Mutating a nanobody against a polymerase nucleotidyl transferase domain

The target was a polymerase nucleotidyl transferase domain-containing protein from an Acidobacteriota bacterium.

Target sequence: MSGRQKYFQLNHEYPLFDEVGSIVAKTIGVVLQIAKSLKKLEGVQEAYLYGSFARNQQDSASDIDVLVVGNPKGGALAEEMRKLERRLGREINYTVLAPKEFESRRARKDAFLENVWHNKRVSLVGAA

Starting nanobody, numbered sequentially like the target rather than by an antibody scheme: QVQLVESGGGLAQAGGSLRLSCAASGRTFRIRTTAWFRQPPGKEREFVAAGFWRRGSTYYADSVKGRFTISRDNAKNTVYLQMNSLKPEDTAVYYCAASEAGFYSSPEQVLYWGQGTQVTVSS

Predicted complex (target, then binder):
């Protein structure tokens, strides 16, 4: 059976058209790379891109803003974020909230989370 | 390595003020955020305030908002916590914390801790 060779060759082809087409052009590489890196980490439950990159209003000095909900190990997360910063050529400002803290602050309308939720954001990790 | 040294703790009366300092040394260029946490008697360590230095953003726990102010002296690699209108419930060991990330609500994300300074507020 040579079906394995056919699938292997398909996996070496250019990026899938649907994935490229589903991303706002200015943020396509950012969303895909950050999401891939965060999915490698244990403890990441949800993650979001927000701020100027989520709104396509970034300039050459803009940082990438990421919210992480979960309990990843801080050293492992920091190492992955440093790798991403080198690859993307931009600093990543990320905030990590434990799930219980995240839900509690959402319910109390925490000023930071209210700002994130009242503006455009892009899901990086998680179903919702 | 980054080393953090707190100072400025002590005794205060309710309604009074204290200013805590956190001097950072070592490879500080990687530190993006500095925060204050506190551990009240018999309780878990809890978030107090954080500064996100590149953006100049600050964040506070609801229990201290309007009373405490975090600030930084870039030239001295020192972060301050100005504590006004102190209450007996502010009694705790206060810790300076630093990370390459924002961690103002989850102490497991802290990369470096200071040794802590005691603040006691009497009525």
């Amino acid at each position: 059976m040579s079906g394995r060779q056919k699938y292997f060759q398909l996996n070496h082809e250019y990026p899938l058209f649907d994935e490229v087409g589903s991303i706002v052009a200015k943020t396509i590489g950012v969303v895909l790379q950050i999401a891939k890196s965060l999915k490698k980490l244990e403890g990441v439950q949800e993650a979001y891109l927000y701020g100027s990159f989520a709104r396509n209003q970034q300039d050459s000095a803009s940082d990438i803003d990421v919210l992480v909900v979960g309990n990843p190990k801080g050293g492992a997360l920091a190492e992955e974020m440093r790798k991403l910063e080198r690859r993307l050529g931009r600093e990543i400002n990320y905030t990590v909230l434990a799930p219980k803290e995240f839900e509690s602050r959402r319910a109390r309308k925490d000023a930071f989370l209210e700002n994130v939720w009242h503006n455009k954001r892009v899901s990086l990790v998680g179903a919702a | 390595q980054v080393q953090l040294v707190e100072s400025g703790g002590g005794l205060a009366q309710a309604g009074g003020s204290l200013r805590l300092s956190c001097a950072a040394s070592g490879r500080t260029f990687r530190i993006r955020t500095t925060a204050w946490f506190r551990q009240p008697p018999g309780k878990e360590r809890e978030f107090v305030a954080a500064g996100f230095w590149r953006r100049g953003s600050t964040y506070y726990a609801d229990s201290v908002k309007g009373r405490f102010t975090i600030s930084r002296d870039n030239a001295k690699n020192t972060v301050y916590l100005q504590m006004n209108s102190l209450k007996p419930e502010d009694t705790a060991v206060y810790y300076c914390a630093a990370s390459e990330a924002g961690f103002y609500s989850s102490p497991e994300q802290v990369l470096y801790w200071g040794q802590g300074t005691q603040v006691t507020v009497s009525s």

All structures and changes in binding were computed predictions, not laboratory measurements.

The first trial was E100I in CDR3, where the binder's Glu100 lay against the target's Arg82 and formed a salt bridge with it. Carrying E100I, the binder was predicted to bind worse than the starting design, and the mutation was dropped. The variant could not be placed reliably on the target. Isoleucine has no charge to offer an arginine, so the missing ion pair was the likely cost.

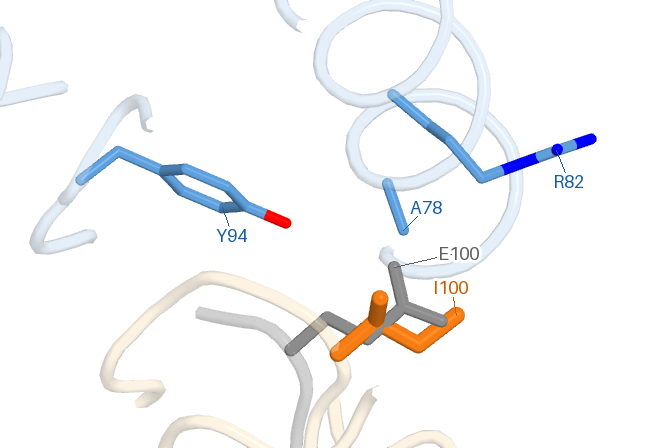
E100I, with the old side chain in gray, the new one in orange and the target's Ala78, Arg82 and Tyr94 in blue. In every panel, a dashed line is a polar contact in that particular model; the text goes by what most predictions agree on, which may be fewer bonds.

Next came R55N in CDR2. The binder's Arg55 formed a salt bridge with the target's Asp65. The computed read on R55N was a probable loss in affinity, so Arg55 stayed. No dependable binding arrangement emerged. Asparagine is shorter and neutral, and presumably could not replace arginine opposite the aspartate.

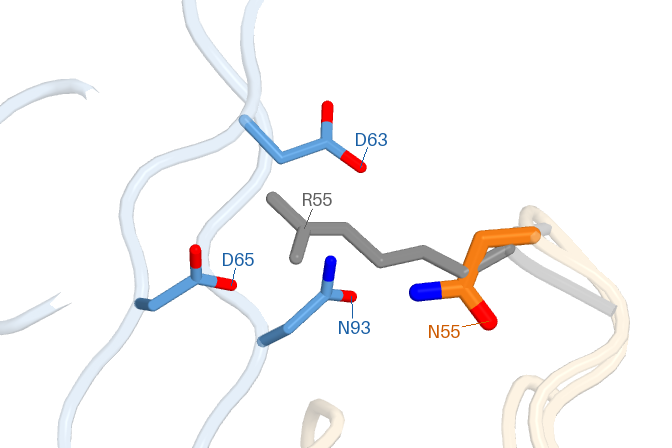
R55N laid onto the earlier design's pose, with the target's Asp63, Asp65 and Asn93.

R30W changed a CDR1 arginine that sat close to another positive charge, the target's Arg82. With R30W in the binder, predicted affinity fell, and the mutation was set aside. The position of the binder became uncertain. Removing a like charge might have been expected to help, and the starting contacts did not explain the loss.

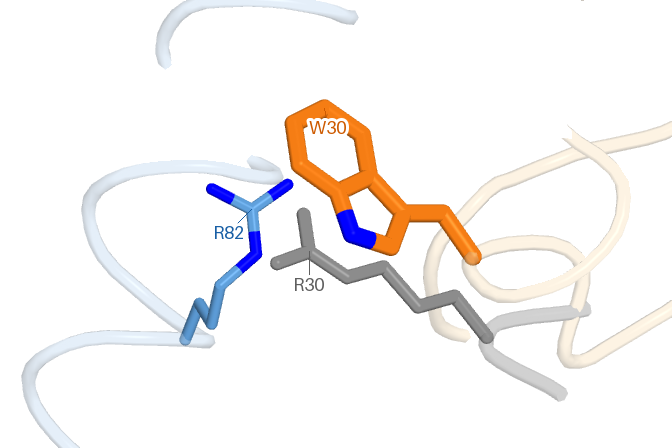
R30W beside the target's Arg82.

L111F enlarged a CDR3 leucine that only grazed the target's helical Gly74, Gly75 and Ala78. The binder carrying L111F was predicted to bind worse than the running best, which kept its leucine. The modelled complex was too uncertain to interpret. Possibly a rigid ring fitted less easily against this stretch of helix.

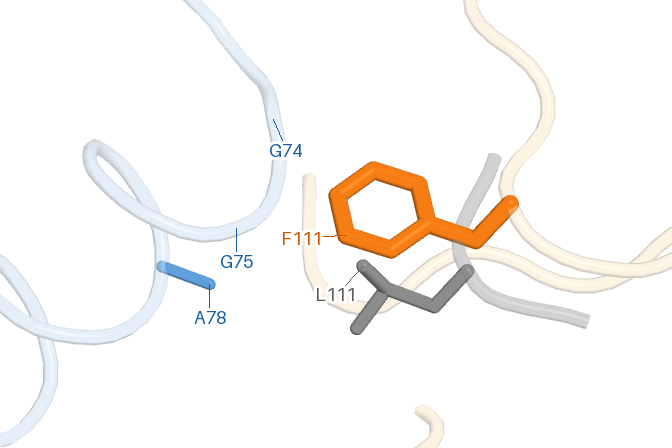
L111F with the target's Gly74, Gly75 and Ala78.

R32S altered CDR1, where Arg32 made a salt bridge with the target's Glu85 and a hydrogen bond to the backbone of its Ile92. The prediction for R32S pointed to lower affinity, and Arg32 was retained. The variant found no convincing placement. Serine probably lacked both the charge and the reach to link the target's helix to the neighbouring backbone.

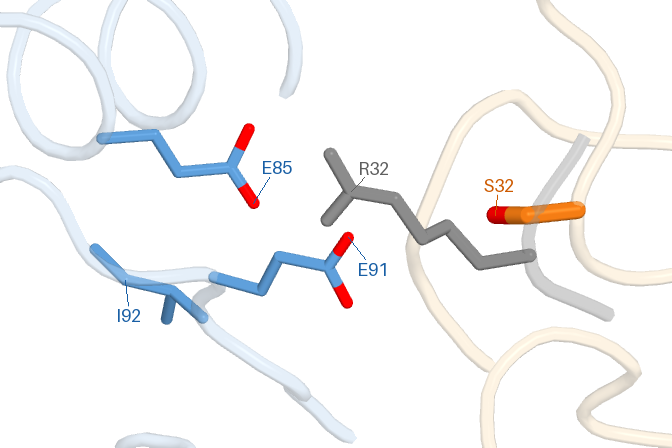
R32S with the target's Glu85, Glu91 and Ile92.

E108Q removed the charge from a CDR3 glutamate that brushed the target's Gly74. When E108Q went in, predicted affinity held about level, and the running best was left unchanged. Gln108 lightly touched the target's Pro72 and Gly74. Elsewhere the binder's Leu111 settled against Gly74, while its Glu100 stopped packing against the target's Arg82. The charge at position 108 appeared to matter little.

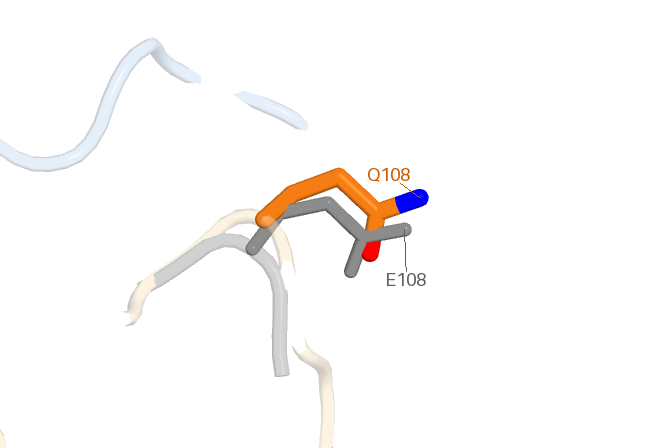
E108Q, with no target residue close enough to be drawn.

S105Y replaced a small CDR3 serine that made only faint contact with the target's Val96, Leu97 and Glu101. Carrying S105Y, the binder was predicted to bind better, and it became the running best. Tyr105 rested against the target's Leu97, Glu101 and Arg105 and hydrogen-bonded to that arginine. The binder's Arg32 also gained a salt bridge with the target's Glu91. Tyrosine likely suited this mixed surface, offering a ring to the leucine and a polar tip to the charged helix.

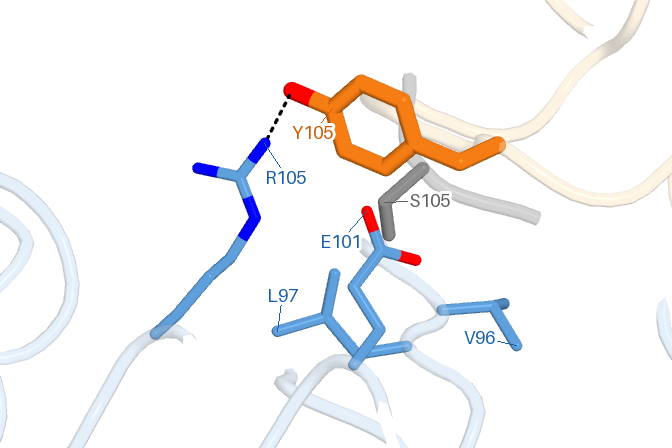
S105Y with the target's Val96, Leu97, Glu101 and Arg105.

Y105W then exchanged that tyrosine, with its packing and its hydrogen bond to the target's Arg105, for a larger aromatic residue. The modelled verdict was a probable loss in affinity, so tyrosine was carried forward. Trp105 lay against the target's Thr95, Leu97 and Phe112, giving up the packing against Glu101 and Arg105 and the hydrogen bond. The binder's Leu111 gained contact with the target's Gly74. The fit of tyrosine against the helix seemed to count for more than ring size.

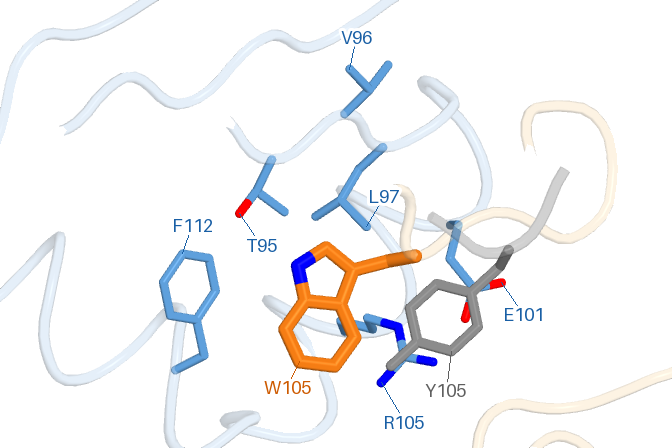
Y105W with the target's Thr95, Val96, Leu97, Glu101, Arg105 and Phe112.

Q109N shortened a CDR3 glutamine that hydrogen-bonded to the backbone of the target's Pro72 and leaned on its Val96. With Q109N, predicted affinity fell sharply, and the mutation was discarded. No trustworthy complex was obtained. Asparagine kept the amide but was a carbon shorter, which probably left it unable to reach the backbone.

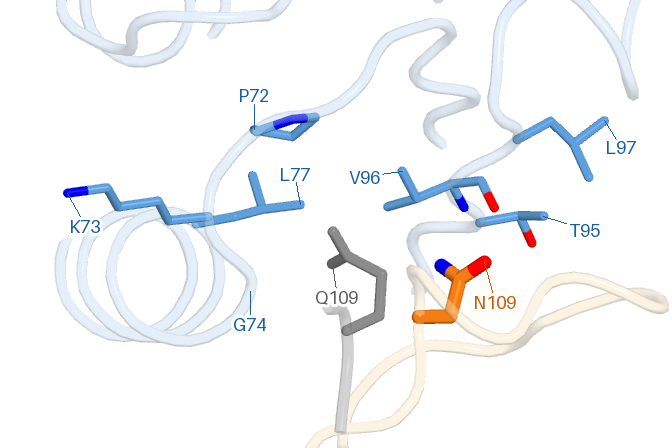
Q109N with the target's Pro72, Lys73, Gly74, Leu77, Thr95, Val96 and Leu97.

Q109L put a hydrophobic side chain in place of the same glutamine, between the target's Pro72 and Val96. The binder carrying Q109L was predicted to bind far worse than the running best, and Gln109 stayed. Its placement was again unresolved. Leucine might cover a valine but has no side-chain hydrogen-bond donor. Together, the two variants suggested that the site needed both the length and the amide of glutamine.

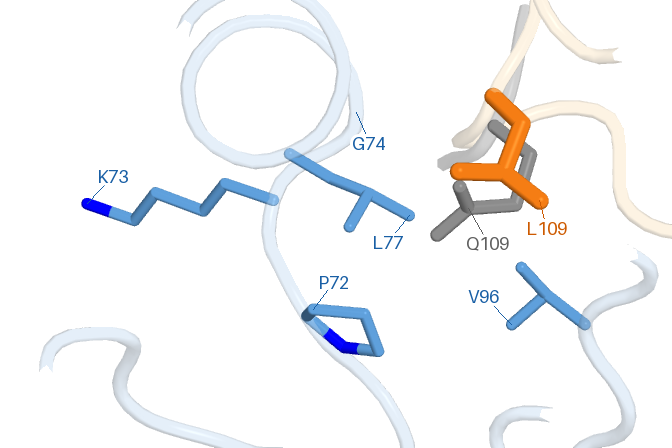
Q109L with the target's Pro72, Lys73, Gly74, Leu77 and Val96.

E108L returned to the binder's Glu108, whose backbone in the running best hydrogen-bonded to that of the target's Gly74. The computed read on E108L was probably weaker binding, so it was not kept. Leu108 preserved the backbone bond, leaving no lost contact to explain the result. Since glutamine had been tolerated earlier, the position may simply have preferred a polar side chain.

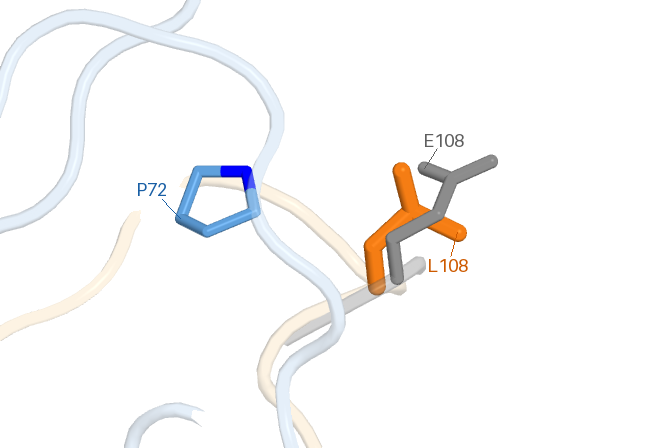
E108L near the target's Pro72.

R30M revisited CDR1. In the running best, the binder's Arg30 was near the target's positive Arg82 and Arg86, but it also packed against Arg82 and formed a salt bridge with Glu85. When R30M was introduced, predicted affinity dropped steeply, and the arginine was retained. The binder could not be positioned with any certainty. As both tryptophan and methionine had fared worse, arginine's charge and shape here seemed to outweigh any repulsion.

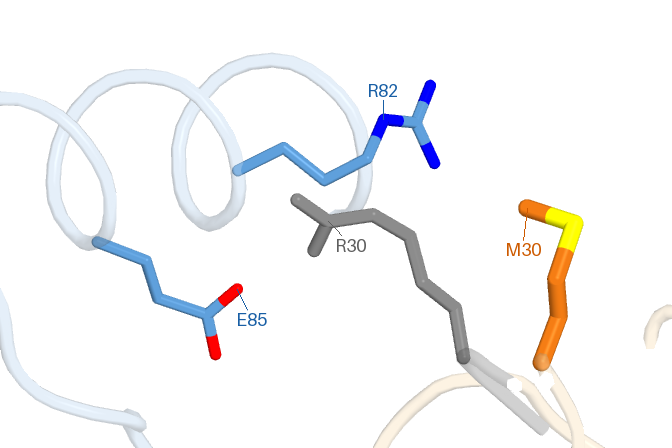
R30M with the target's Arg82 and Glu85.

R54M neutralized a CDR2 arginine that formed salt bridges with the target's Asp63 and Glu91. Carrying R54M, the binder was predicted to bind worse than the running best, which remained as it was. Met54 merely skimmed the target's Asn93. A long, flexible side chain was apparently not enough between these acidic loop residues without a positive charge.

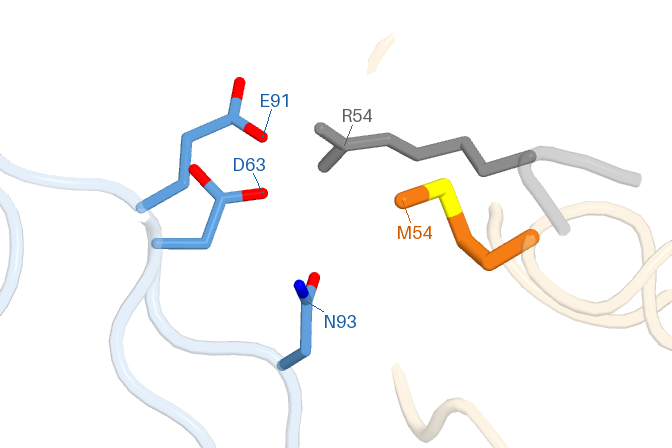
R54M with the target's Asp63, Glu91 and Asn93.

F103Q swapped a CDR3 ring for a polar side chain. The binder's Phe103 lay against the target's Thr95 and made a backbone hydrogen bond with its Val96. The prediction for F103Q was a large probable gain in affinity, and this became the running best. Gln103 kept those contacts and added a backbone hydrogen bond with the target's Tyr94. Meanwhile the binder's Arg32 and Arg55 lost their salt bridges to the target's Glu85 and Asp65, respectively. Glutamine may have let CDR3 lie more comfortably along the strand, though the contacts did not fully explain so large a change.

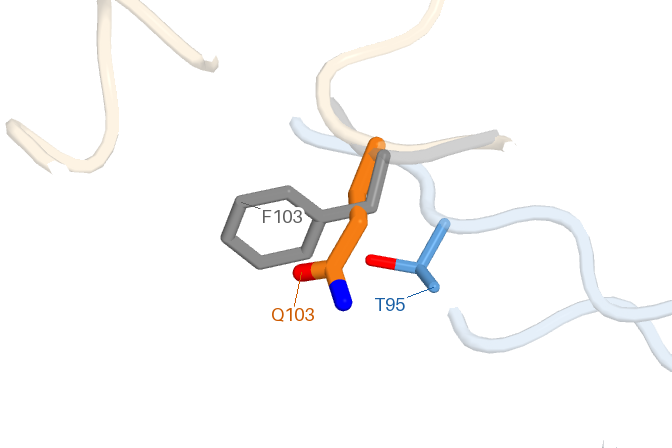
F103Q against the target's Thr95.

Y104F removed the hydroxyl from the next CDR3 residue, which was only just in contact with the target's Val96. With Y104F added, predicted affinity rose, and the mutation was carried forward. Phe104 touched Val96 just as lightly, and the differences lay elsewhere. The binder's Phe52 and Glu100 gained packing against the target's Asn93 and Ala78, respectively, and its Arg55 recovered the bridge to Asp65. The binder's Tyr59 lost its packing and hydrogen bond with the target's Arg105, and Gln103 lost its backbone bond to the target's Tyr94. The benefit was probably indirect, through a shift in how the loops sat, and it cast doubt on that backbone bond being essential.

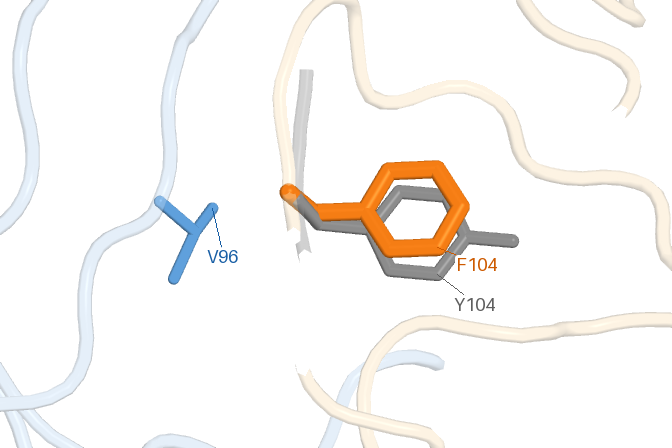
Y104F near the target's Val96.

A101F placed a ring where the small CDR3 residue Ala101 sat against the target's Tyr94. The binder carrying A101F was predicted to bind far worse than the running best, and alanine was kept. Phe101 contacted the target's Gly74, Leu77, Tyr94 and Val96. The binder's Arg55, Gln103 and Ser106 gained polar contacts with the target's Asp63, Tyr94 and Asn71, respectively. However, its Arg30 no longer packed against Arg82, and its Arg32 and Arg54 lost their bridges to Glu91 and Asp63. The extra bulk probably pushed the other loops out of their preferred positions.

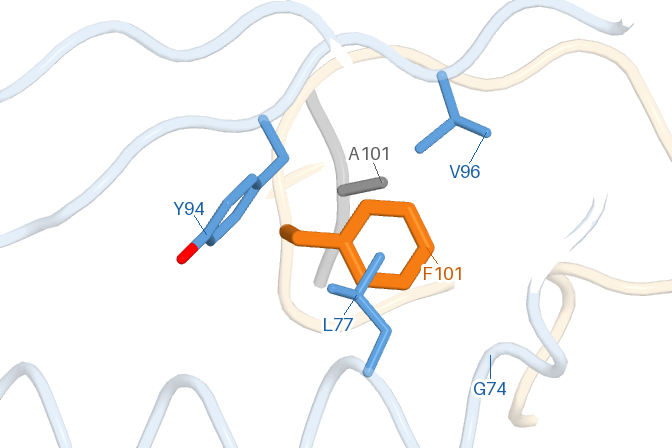
A101F with the target's Gly74, Leu77, Tyr94 and Val96.

The best design overall carried F103Q+Y104F+S105Y. It was predicted to bind far better than the starting nanobody, with a confidently modelled interface.

Final sequence: QVQLVESGGGLAQAGGSLRLSCAASGRTFRIRTTAWFRQPPGKEREFVAAGFWRRGSTYYADSVKGRFTISRDNAKNTVYLQMNSLKPEDTAVYYCAASEAGQFYSPEQVLYWGQGTQVTVSS

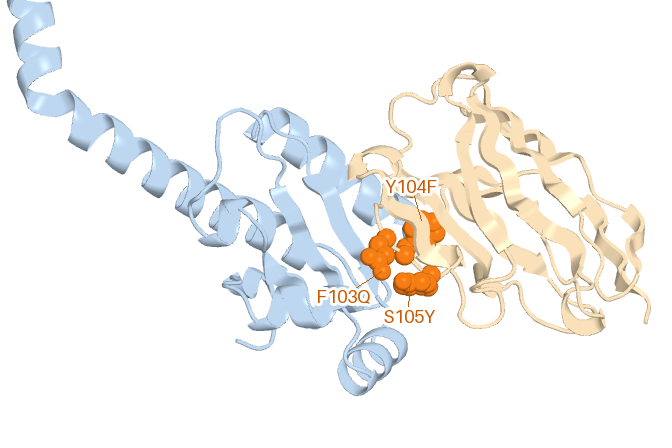
The whole final complex, with the target in pale blue, the binder in pale orange and the side chains that differ from the start as orange spheres.

Against this target, the predictions favored a CDR3 lying along the strand from Tyr94 to Leu97, held by backbone hydrogen bonds from binder positions 102 and 103. That loop did best with a small alanine at 101, glutamine rather than phenylalanine at 103, and phenylalanine rather than tyrosine at 104. Tyrosine at 105 suited the target's Leu97, Glu101 and Arg105, and glutamine at 109 reached the backbone of its Pro72. Position 108 accepted either polar residue examined.

Around that loop, the predictions favored complementary charges: the binder's Arg32 facing the target's Glu85 and Glu91, Arg54 facing Asp63 and Glu91, Arg55 facing Asp65, and Glu100 facing Arg82. The binder's Arg30 was also preferred, despite its positive neighbours. The changes to avoid were neutral replacements for these charged residues, a shorter or nonpolar side chain at 109, leucine at 108, tryptophan at 105, and bulky rings at 101 or 111, even where a larger side chain touched more of the target.